# Tuning a minibinder against a Sel1 repeat protein

The target is a Sel1 repeat family protein from Ligilactobacillus apodemi, possibly a single domain of it.

Target sequence: MFEDNLKLTTADFNAMNALDADYLLDKGANFYNLGEYGQAVEYYRLAAMLGNVQAIANLGYCYLYGRQIKANLDLALAYFKVAAQKENIDAAYKLGDIYGSTKWGIQDDELSNYYYRQAVNFILGKDSEKAELLVWHHELQEYPSLCFALGRQKSKNGKMLTNCSS

Starting binder: LYNEIWARLFQKIVTIMANFDEYTEEHLQFLEENAEEIIEEAAKEAGPELSEEQEAEVASARKMIGILLGMLKKKIKKQEAEQ

Folding the sequences together gives this model.
Amino acid sequence: MFEDNLKLTTADFNAMNALDADYLLDKGANFYNLGEYGQAVEYYRLAAMLGNVQAIANLGYCYLYGRQIKANLDLALAYFKVAAQKENIDAAYKLGDIYGSTKWGIQDDELSNYYYRQAVNFILGKDSEKAELLVWHHELQEYPSLCFALGRQKSKNGKMLTNCSS
Amino acid sequence: LYNEIWARLFQKIVTIMANFDEYTEEHLQFLEENAEEIIEEAAKEAGPELSEEQEAEVASARKMIGILLGMLKKKIKKQEAEQ
Repeated sequence: MFEDNLKLTTADFNAMNALDADYLLDKGANFYNLGEYGQAVEYYRLAAMLGNVQAIANLGYCYLYGRQIKANLDLALAYFKVAAQKENIDAAYKLGDIYGSTKWGIQDDELSNYYYRQAVNFILGKDSEKAELLVWHHELQEYPSLCFALGRQKSKNGKMLTNCSS
Repeated sequence: LYNEIWARLFQKIVTIMANFDEYTEEHLQFLEENAEEIIEEAAKEAGPELSEEQEAEVASARKMIGILLGMLKKKIKKQEAEQ
């Protein structure tokens, strides 16, 4: 039953009234880290409705792994694709992982490469004027498979990284 | 906590909203005008006749979409006031 899906505290209600999507995202993430995906999804939906794109990606993770809730790959993909469309790096990267792996039963190396390229393009677009080496290495450290995808792109064109279309 | 009708309904809403760079009154009106059709599509997966529990799920989904549309309306008004 859905009756008490939003067991909101006074602070939650105040955050909704203030349109504070970051508060709602953070609370959803706390429940996610506890494995309480039923609660996490409720807070992520609120943050997503307020325009928080990371909350949309996080909904994808909730349905991909399905703790306390039923895993649903189709829902997960739909959320990740929306978040990637809005330039979320995590979502594009995760779509690359999903299509690049045999684990999910939908392996497609071309789609995997496409979404990894998307993630690269989003990172490069955000580093427009100063590609500081430290910032670049930090983001690469968070996405190990992306370093591999960048290597494939460089080897193929020599300079695909700077001219990757999408 | 598991409401499959609500989960499918919310996913459809998010997919629609992704086509817009900015929320406007026209987008709110579009969601309001199409909300019942989207609810009906989600309910079709349960079958031609709904159990008492499934009807409660639909009622809960309608309540939740009303809350979320109210939040969106408030967000749009705040954006317009800042222009």

The 83-residue minibinder sits on the target with two helices. Helix 1 crosses the target's Arg45, Tyr79 and Val82, while helix 3 runs from its Phe2 to its Met49, Leu50 and Leu19. All structures and effects here come from prediction, and real binding may differ.

Each design mutates the incumbent, the best binder so far, and is compared with it. Mutated residues are the binder's, and the partners they touch are the target's.

## 1. F10L+Q11A

In helix 1, Phe10 lies against Arg45, Ala48 and Tyr79, and Gln11 against Leu75, Ala78 and Tyr79. With F10L+Q11A, predicted binding drops sharply. No reliable pose emerges. Shrinking both neighbours may remove too much support, but their effects cannot be separated.

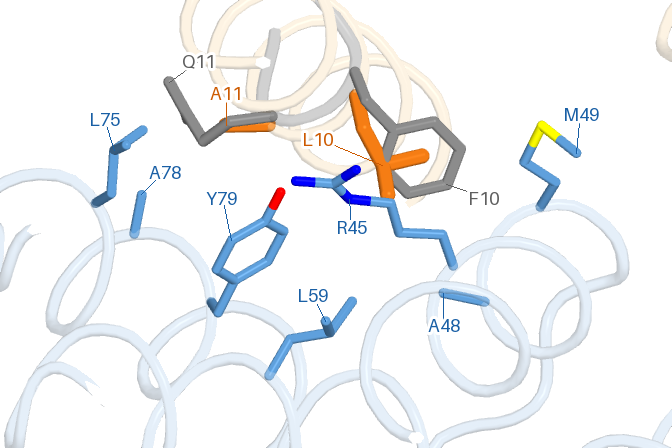
F10L+Q11A by target Arg45, Leu75 and Tyr79, with old side chains gray, new ones orange and target residues blue. Each close-up shows one of several predicted models, with close polar atoms joined by dashes; only those that persist from model to model count as bonds in the text.

## 2. F10Y+K75P

Phe10 gains a hydroxyl, and proline replaces helix 3's Lys75, which touches Leu19 and Leu50 and hydrogen-bonds to the latter's backbone. Affinity will probably fall steeply. The binding mode becomes uncertain. Proline disrupts helices, which could explain this without implicating the tyrosine.

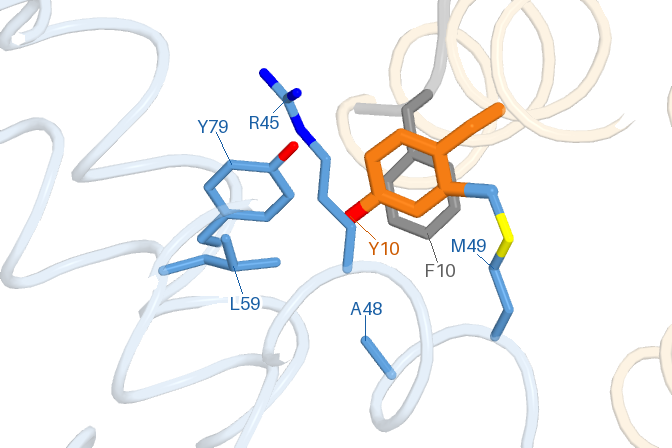
F10Y by target Arg45, Ala48 and Tyr79.

## 3. L1Y

Leu1, at the binder's tip, rests on Gly38. The L1Y variant is predicted to lose affinity. Tyrosine finds no lasting partner, so the loss of that small anchor may be responsible.

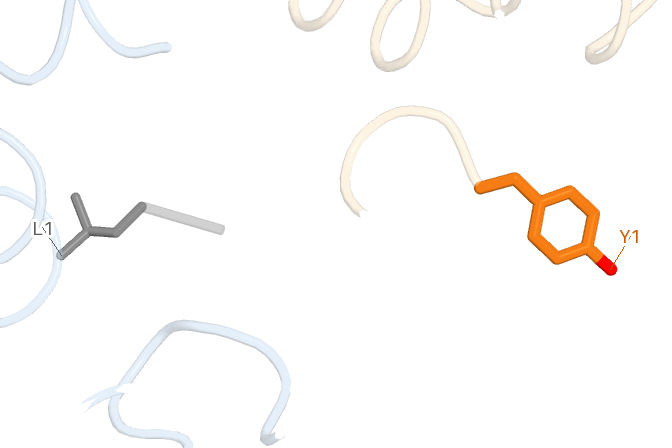
L1Y, with the old binder overlaid on the new pose and no target residue near enough to draw.

## 4. N3S+Q11K

In helix 1, Asn3 touches Phe2, and Gln11 meets Leu75, Ala78 and Tyr79. With N3S+Q11K, modelled binding rises greatly, making this the incumbent.

Ser3 has no stable partner, and Lys11 keeps only Leu75. The binder shifts: its Val14 leaves target Ile56, while its Tyr2 settles against target Phe2 and Glu42, hydrogen-bonding to the latter. The gain may come from this reseating, though neither mutation can be credited alone.

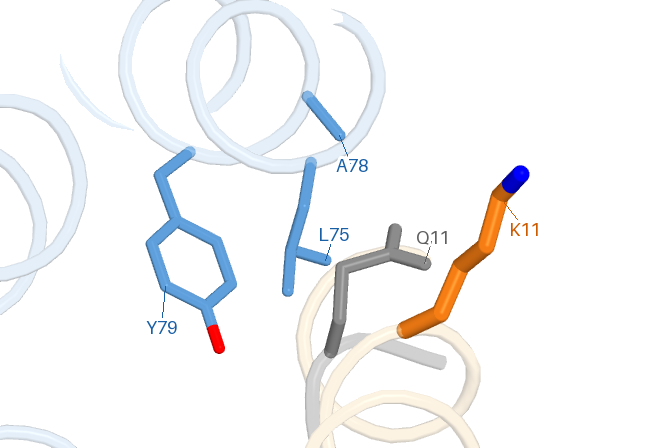
Q11K by target Leu75, Ala78 and Tyr79.

## 5. A18L+K78W

Ala18 in helix 1 makes a backbone hydrogen bond to Gln85, and Lys78 in helix 3 touches Leu19. Affinity is expected to decrease greatly. Leu18 trades the hydrogen bond for packing on Val82, and Trp78 stays on Leu19. These modest changes do not readily explain so large a loss.

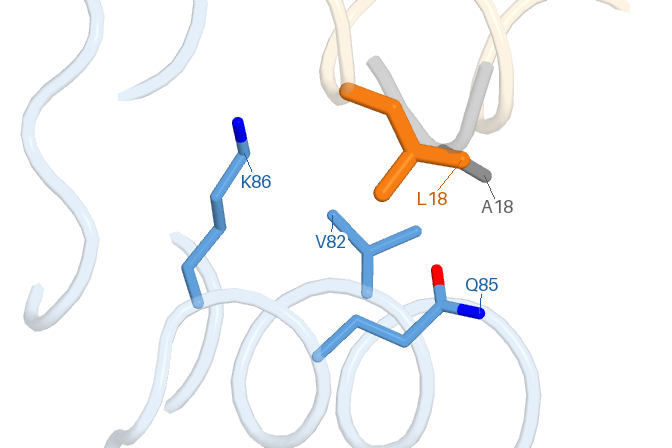
A18L by target Val82, Gln85 and Lys86.

## 6. E57V+L68V

Along helix 3, Glu57 contacts Phe2 and Leu68 contacts Met49. The double-valine variant loses much of its predicted affinity. Its placement is unreliable. Valine branches close to the backbone and suits helices poorly, so the pair may unsettle this one.

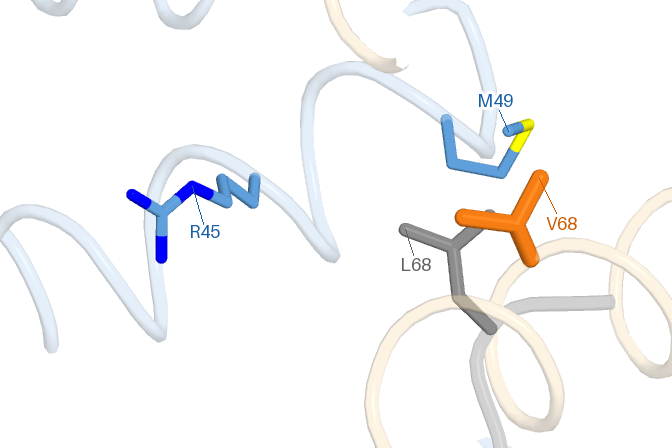
L68V by target Arg45 and Met49, with the variant overlaid on the earlier pose.

## 7. F10M+D21T

Phe10 now sits among Arg45, Ala48, Leu59 and Tyr79, while the loop residue Asp21 grazes Lys86. With F10M+D21T, computed binding goes far down.

Met10 touches Arg45, Met49 and Tyr79, and Thr21 remains peripheral. The pose moves, separating binder Tyr2 from target Glu42 and binder Ile13 from target Met49. Those losses may outweigh the packing that the binder's Lys11 and Val14 recover.

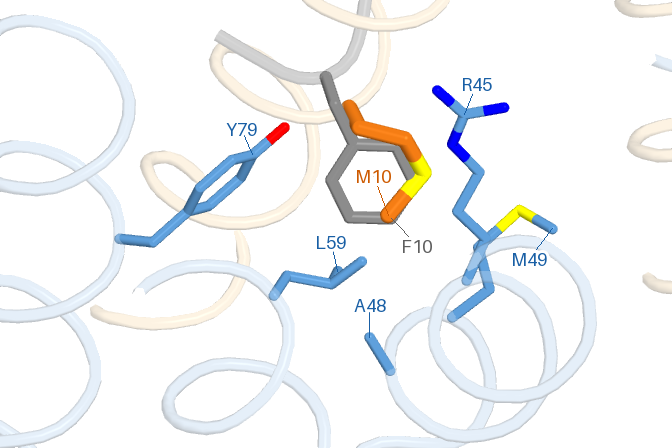
F10M by target Arg45, Met49 and Tyr79.

## 8. V14Y+S60F

Val14 in helix 1 nestles against Ala78, Tyr79 and Val82, and Ser60 in helix 3 meets Phe2. Affinity will probably drop markedly. No dependable pose is found. Either ring could crowd a place that held a small side chain.

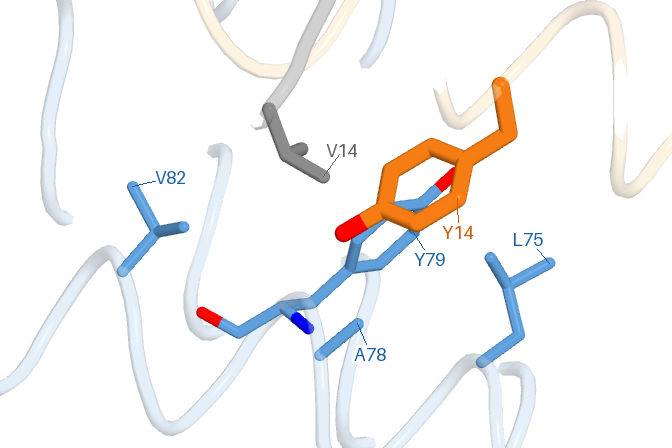
V14Y by target Ala78, Tyr79 and Val82, with the variant overlaid on the earlier pose.

## 9. Y2Q+E53I

Tyr2 touches Phe2 and hydrogen-bonds to Glu42, while helix 3's Glu53 lies against Met1 and Phe2. This variant is predicted to bind far more weakly. It cannot be placed with confidence, perhaps because both mutations disturb the grip on the target's N-terminus.

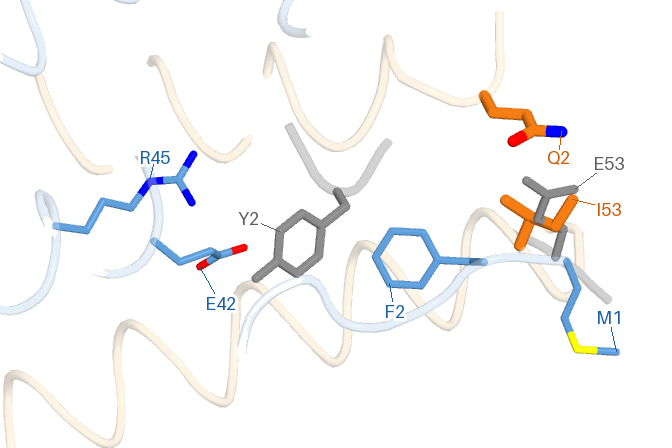
Y2Q+E53I by target Met1, Phe2 and Glu42, with the variant overlaid on the earlier pose.

## 10. F10D

Aspartate replaces the Phe10 ring among Arg45, Ala48, Leu59 and Tyr79. With F10D, predicted binding climbs sharply, and this becomes the incumbent.

Asp10 forms a salt bridge with Arg45, hydrogen-bonds to Tyr63 and Tyr79, and touches Leu75. Binder Leu68 also reaches target Leu46. A site lined with arginine and tyrosine hydroxyls apparently suits a small polar residue better than a bulky hydrophobic one.

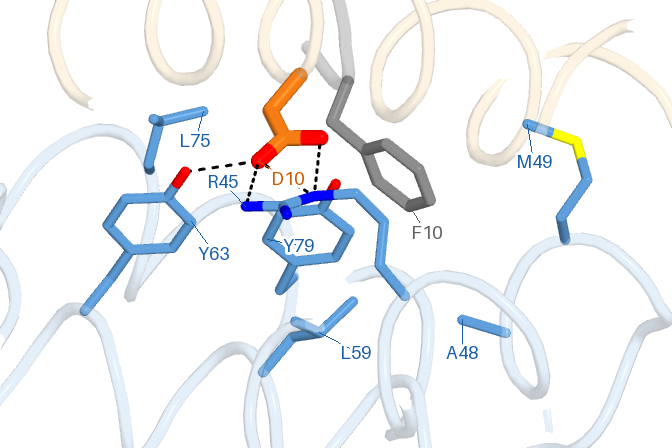
F10D by target Arg45, Tyr63 and Tyr79.

## 11. F20Y+L68A

Phe20, in a loop, has no regular partner, while Leu68 covers Leu46 and Met49. Affinity will probably stay about level, so the incumbent stands.

Tyr20 brushes Lys86, and Ala68 keeps Met49. Other binder residues may compensate: Met64 picks up target Leu46, His27 reaches target Met49 as Ile13 and Tyr23 leave it, and Tyr23 bonds to the backbone of target Ala48.

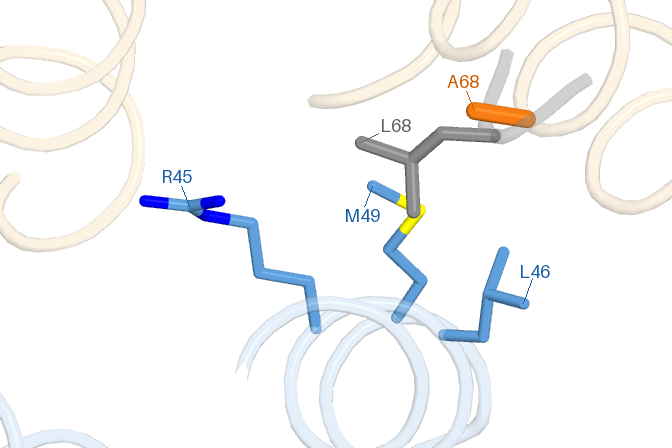
L68A by target Arg45, Leu46 and Met49.

## 12. A18F+E57M

Ala18 bonds through its backbone to Gln85, and Glu57 touches Phe2. The variant roughly keeps its predicted affinity and is not carried forward. Phe18 retains the bond and packs against Val82 and Gln85, while Met57 stays on Phe2. Position 18 evidently has room for bulk, with no clear reward.

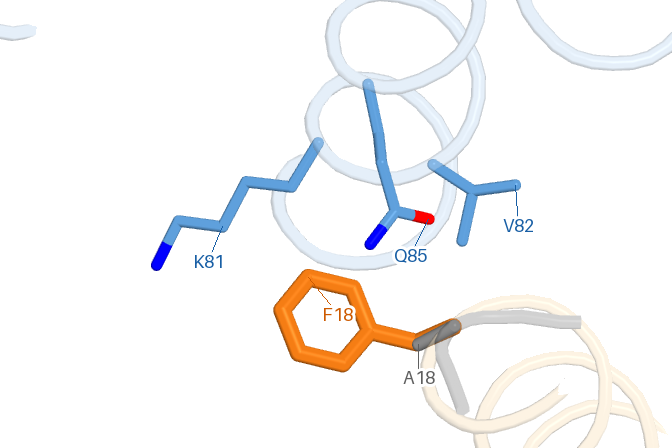
A18F by target Lys81, Val82 and Gln85.

## 13. M17D+K74H

Met17 in helix 1 touches Ala48, Ile56 and Val82, and Lys74 in helix 3 touches Asn17 and Leu19. Modelled binding stays put, leaving the incumbent in place.

Asp17 disengages, but binder Phe20 takes over target Ala48 and Ile56, possibly compensating. His74 keeps both partners and hydrogen-bonds to the Asn17 backbone. Binder Ala18 loses its bond to target Gln85, while binder Asn19 gains one to target Lys86.

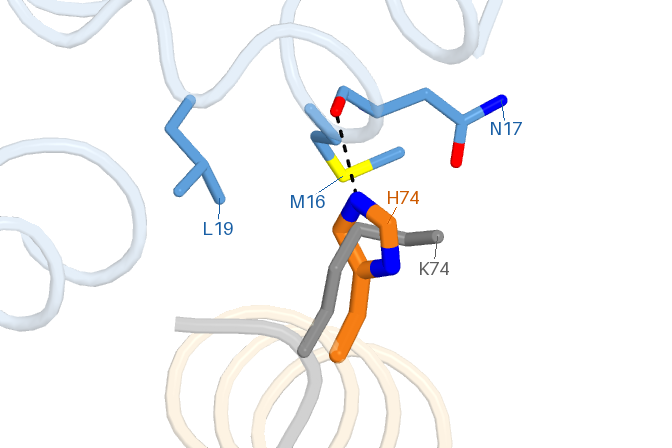
K74H by target Met16, Asn17 and Leu19.

## 14. S60R

Ser60 rests on Phe2. With arginine here, affinity is expected to change little, and the incumbent remains. Arg60 keeps Phe2, forms salt bridges with Asp4 and Glu42, and hydrogen-bonds to Asn5. The cost of shedding water and immobilizing a long side chain may cancel these gains.

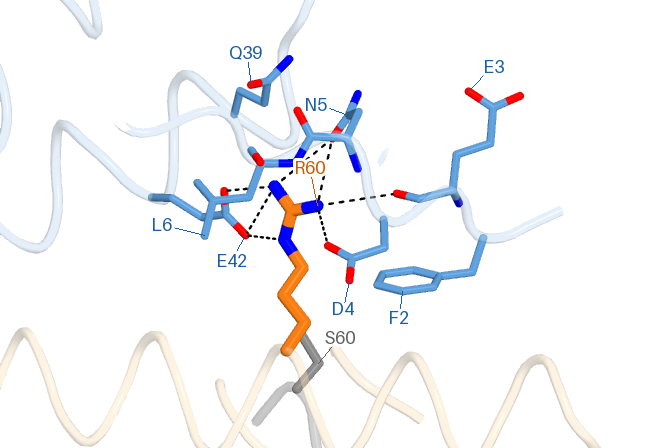
S60R by target Phe2, Asp4, Asn5 and Glu42.

## 15. D10S

Asp10 pairs with Arg45 and hydrogen-bonds to Tyr63 and Tyr79. The D10S variant holds about the same predicted affinity, and the incumbent keeps aspartate. Ser10 merely touches Leu75 and Tyr79, while binder Lys63 gains target Leu6. The salt bridge thus seems dispensable, suggesting that F10D helps largely by removing bulk.

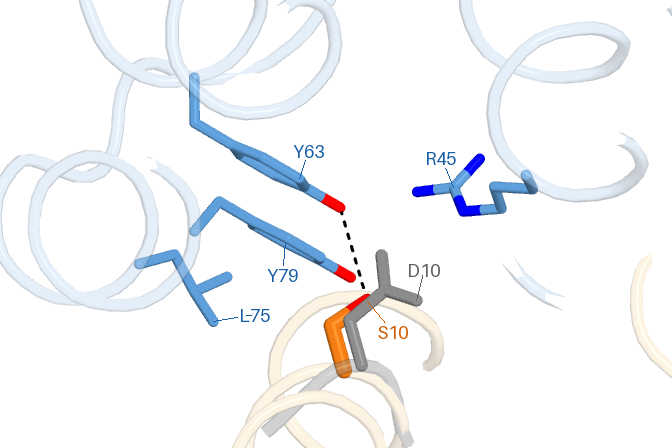
D10S by target Arg45, Tyr63, Leu75 and Tyr79.

## 16. D10S+K63L

Serine again replaces Asp10, and leucine replaces helix 3's Lys63, which forms a salt bridge with Asp4. Predicted binding falls sharply. No trustworthy pose remains. Since D10S alone is tolerated, this points to K63L, at least alongside serine. The binder may be able to spare one salt bridge but not both.

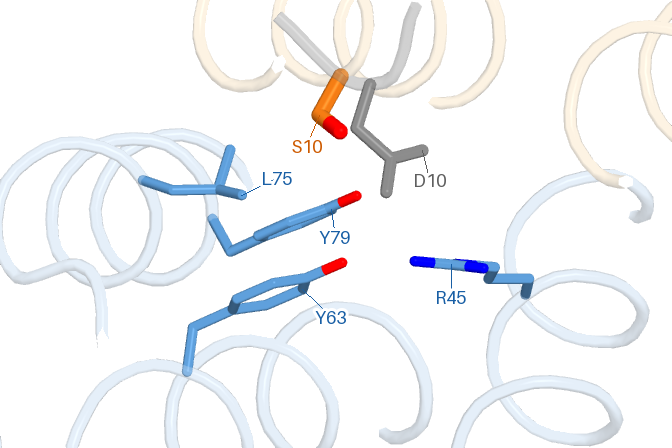
D10S by target Arg45, Tyr63, Leu75 and Tyr79.

## 17. S60V+M71A

Ser60 touches Phe2, while Met71 in helix 3 reaches among Met16, Leu46, Met49 and Leu50. Affinity will probably decrease greatly. Val60 meets Leu6 instead, and Ala71 only skims Met16, Leu19 and Leu50. Emptying that hydrophobic pocket is a plausible cause, although the valine may contribute.

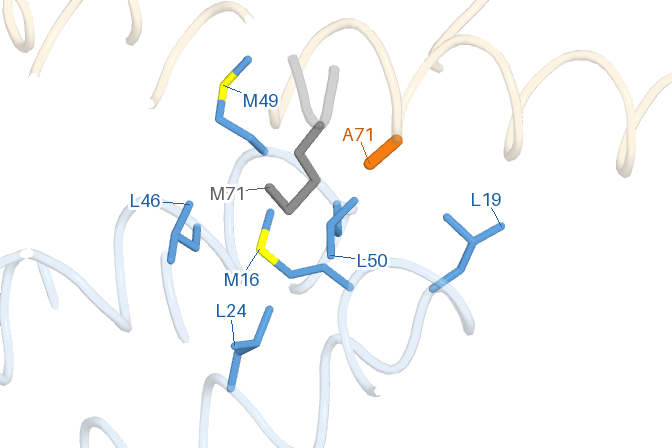
M71A by target Met16, Leu46, Met49 and Leu50.

## 18. Y23M

Tyr23, in the loop after helix 1, leans on Met49. The Y23M variant loses predicted affinity. Met23 has no persistent partner, and the binder's Tyr2 and Ala18 lose contacts with target Glu42 and Gln85. The tyrosine may help steady the wider interface.

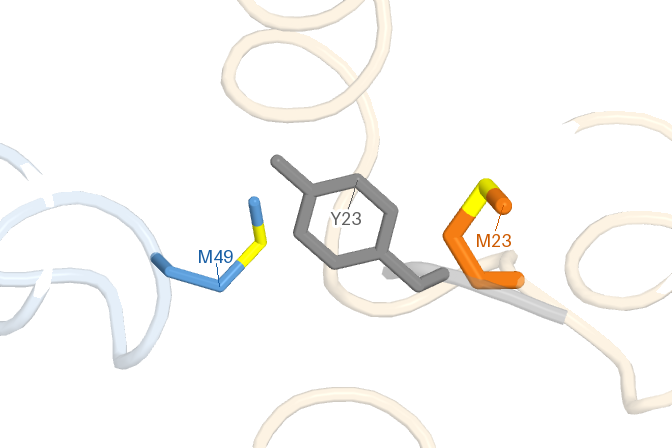
Y23M by target Met49.

## What this target wants

The best binder is design 10, carrying N3S+F10D+Q11K. It has a confidently modelled interface and far better predicted binding than the start.

Final binder: LYSEIWARLDKKIVTIMANFDEYTEEHLQFLEENAEEIIEEAAKEAGPELSEEQEAEVASARKMIGILLGMLKKKIKKQEAEQ

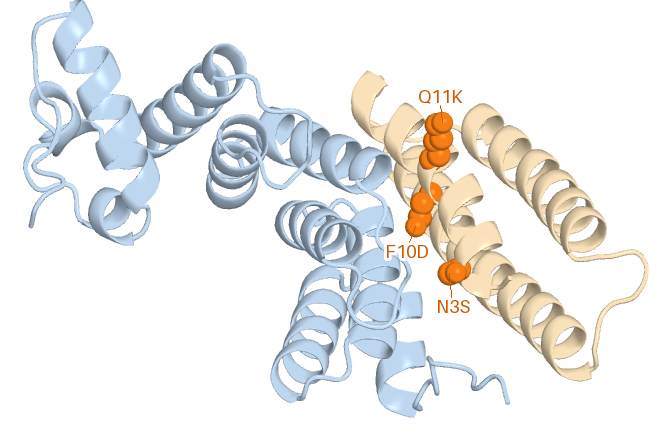
The final complex, with the target pale blue, the binder pale orange and the side chains changed from the start as orange spheres.

On helix 1, the predictions favor a small polar residue, aspartate or serine, at binder position 10, facing target Arg45 and Tyr79. They also favor Ser3 and Lys11 together, with the binder's Tyr2 seated against target Glu42, and its Leu1 and loop Tyr23 retained.

On helix 3, they favor a long hydrophobic side chain at position 71, in the pocket around target Leu46 and Met49, and a positive charge at position 63, opposite target Asp4. A compact residue at position 14 also looks prudent. These three preferences rest on paired mutations and are less certain.

The predictions argue against bulk at position 10 and, more tentatively, against proline or added valines in helix 3. Extra contacts at positions 18 and 60 bring no clear predicted gain.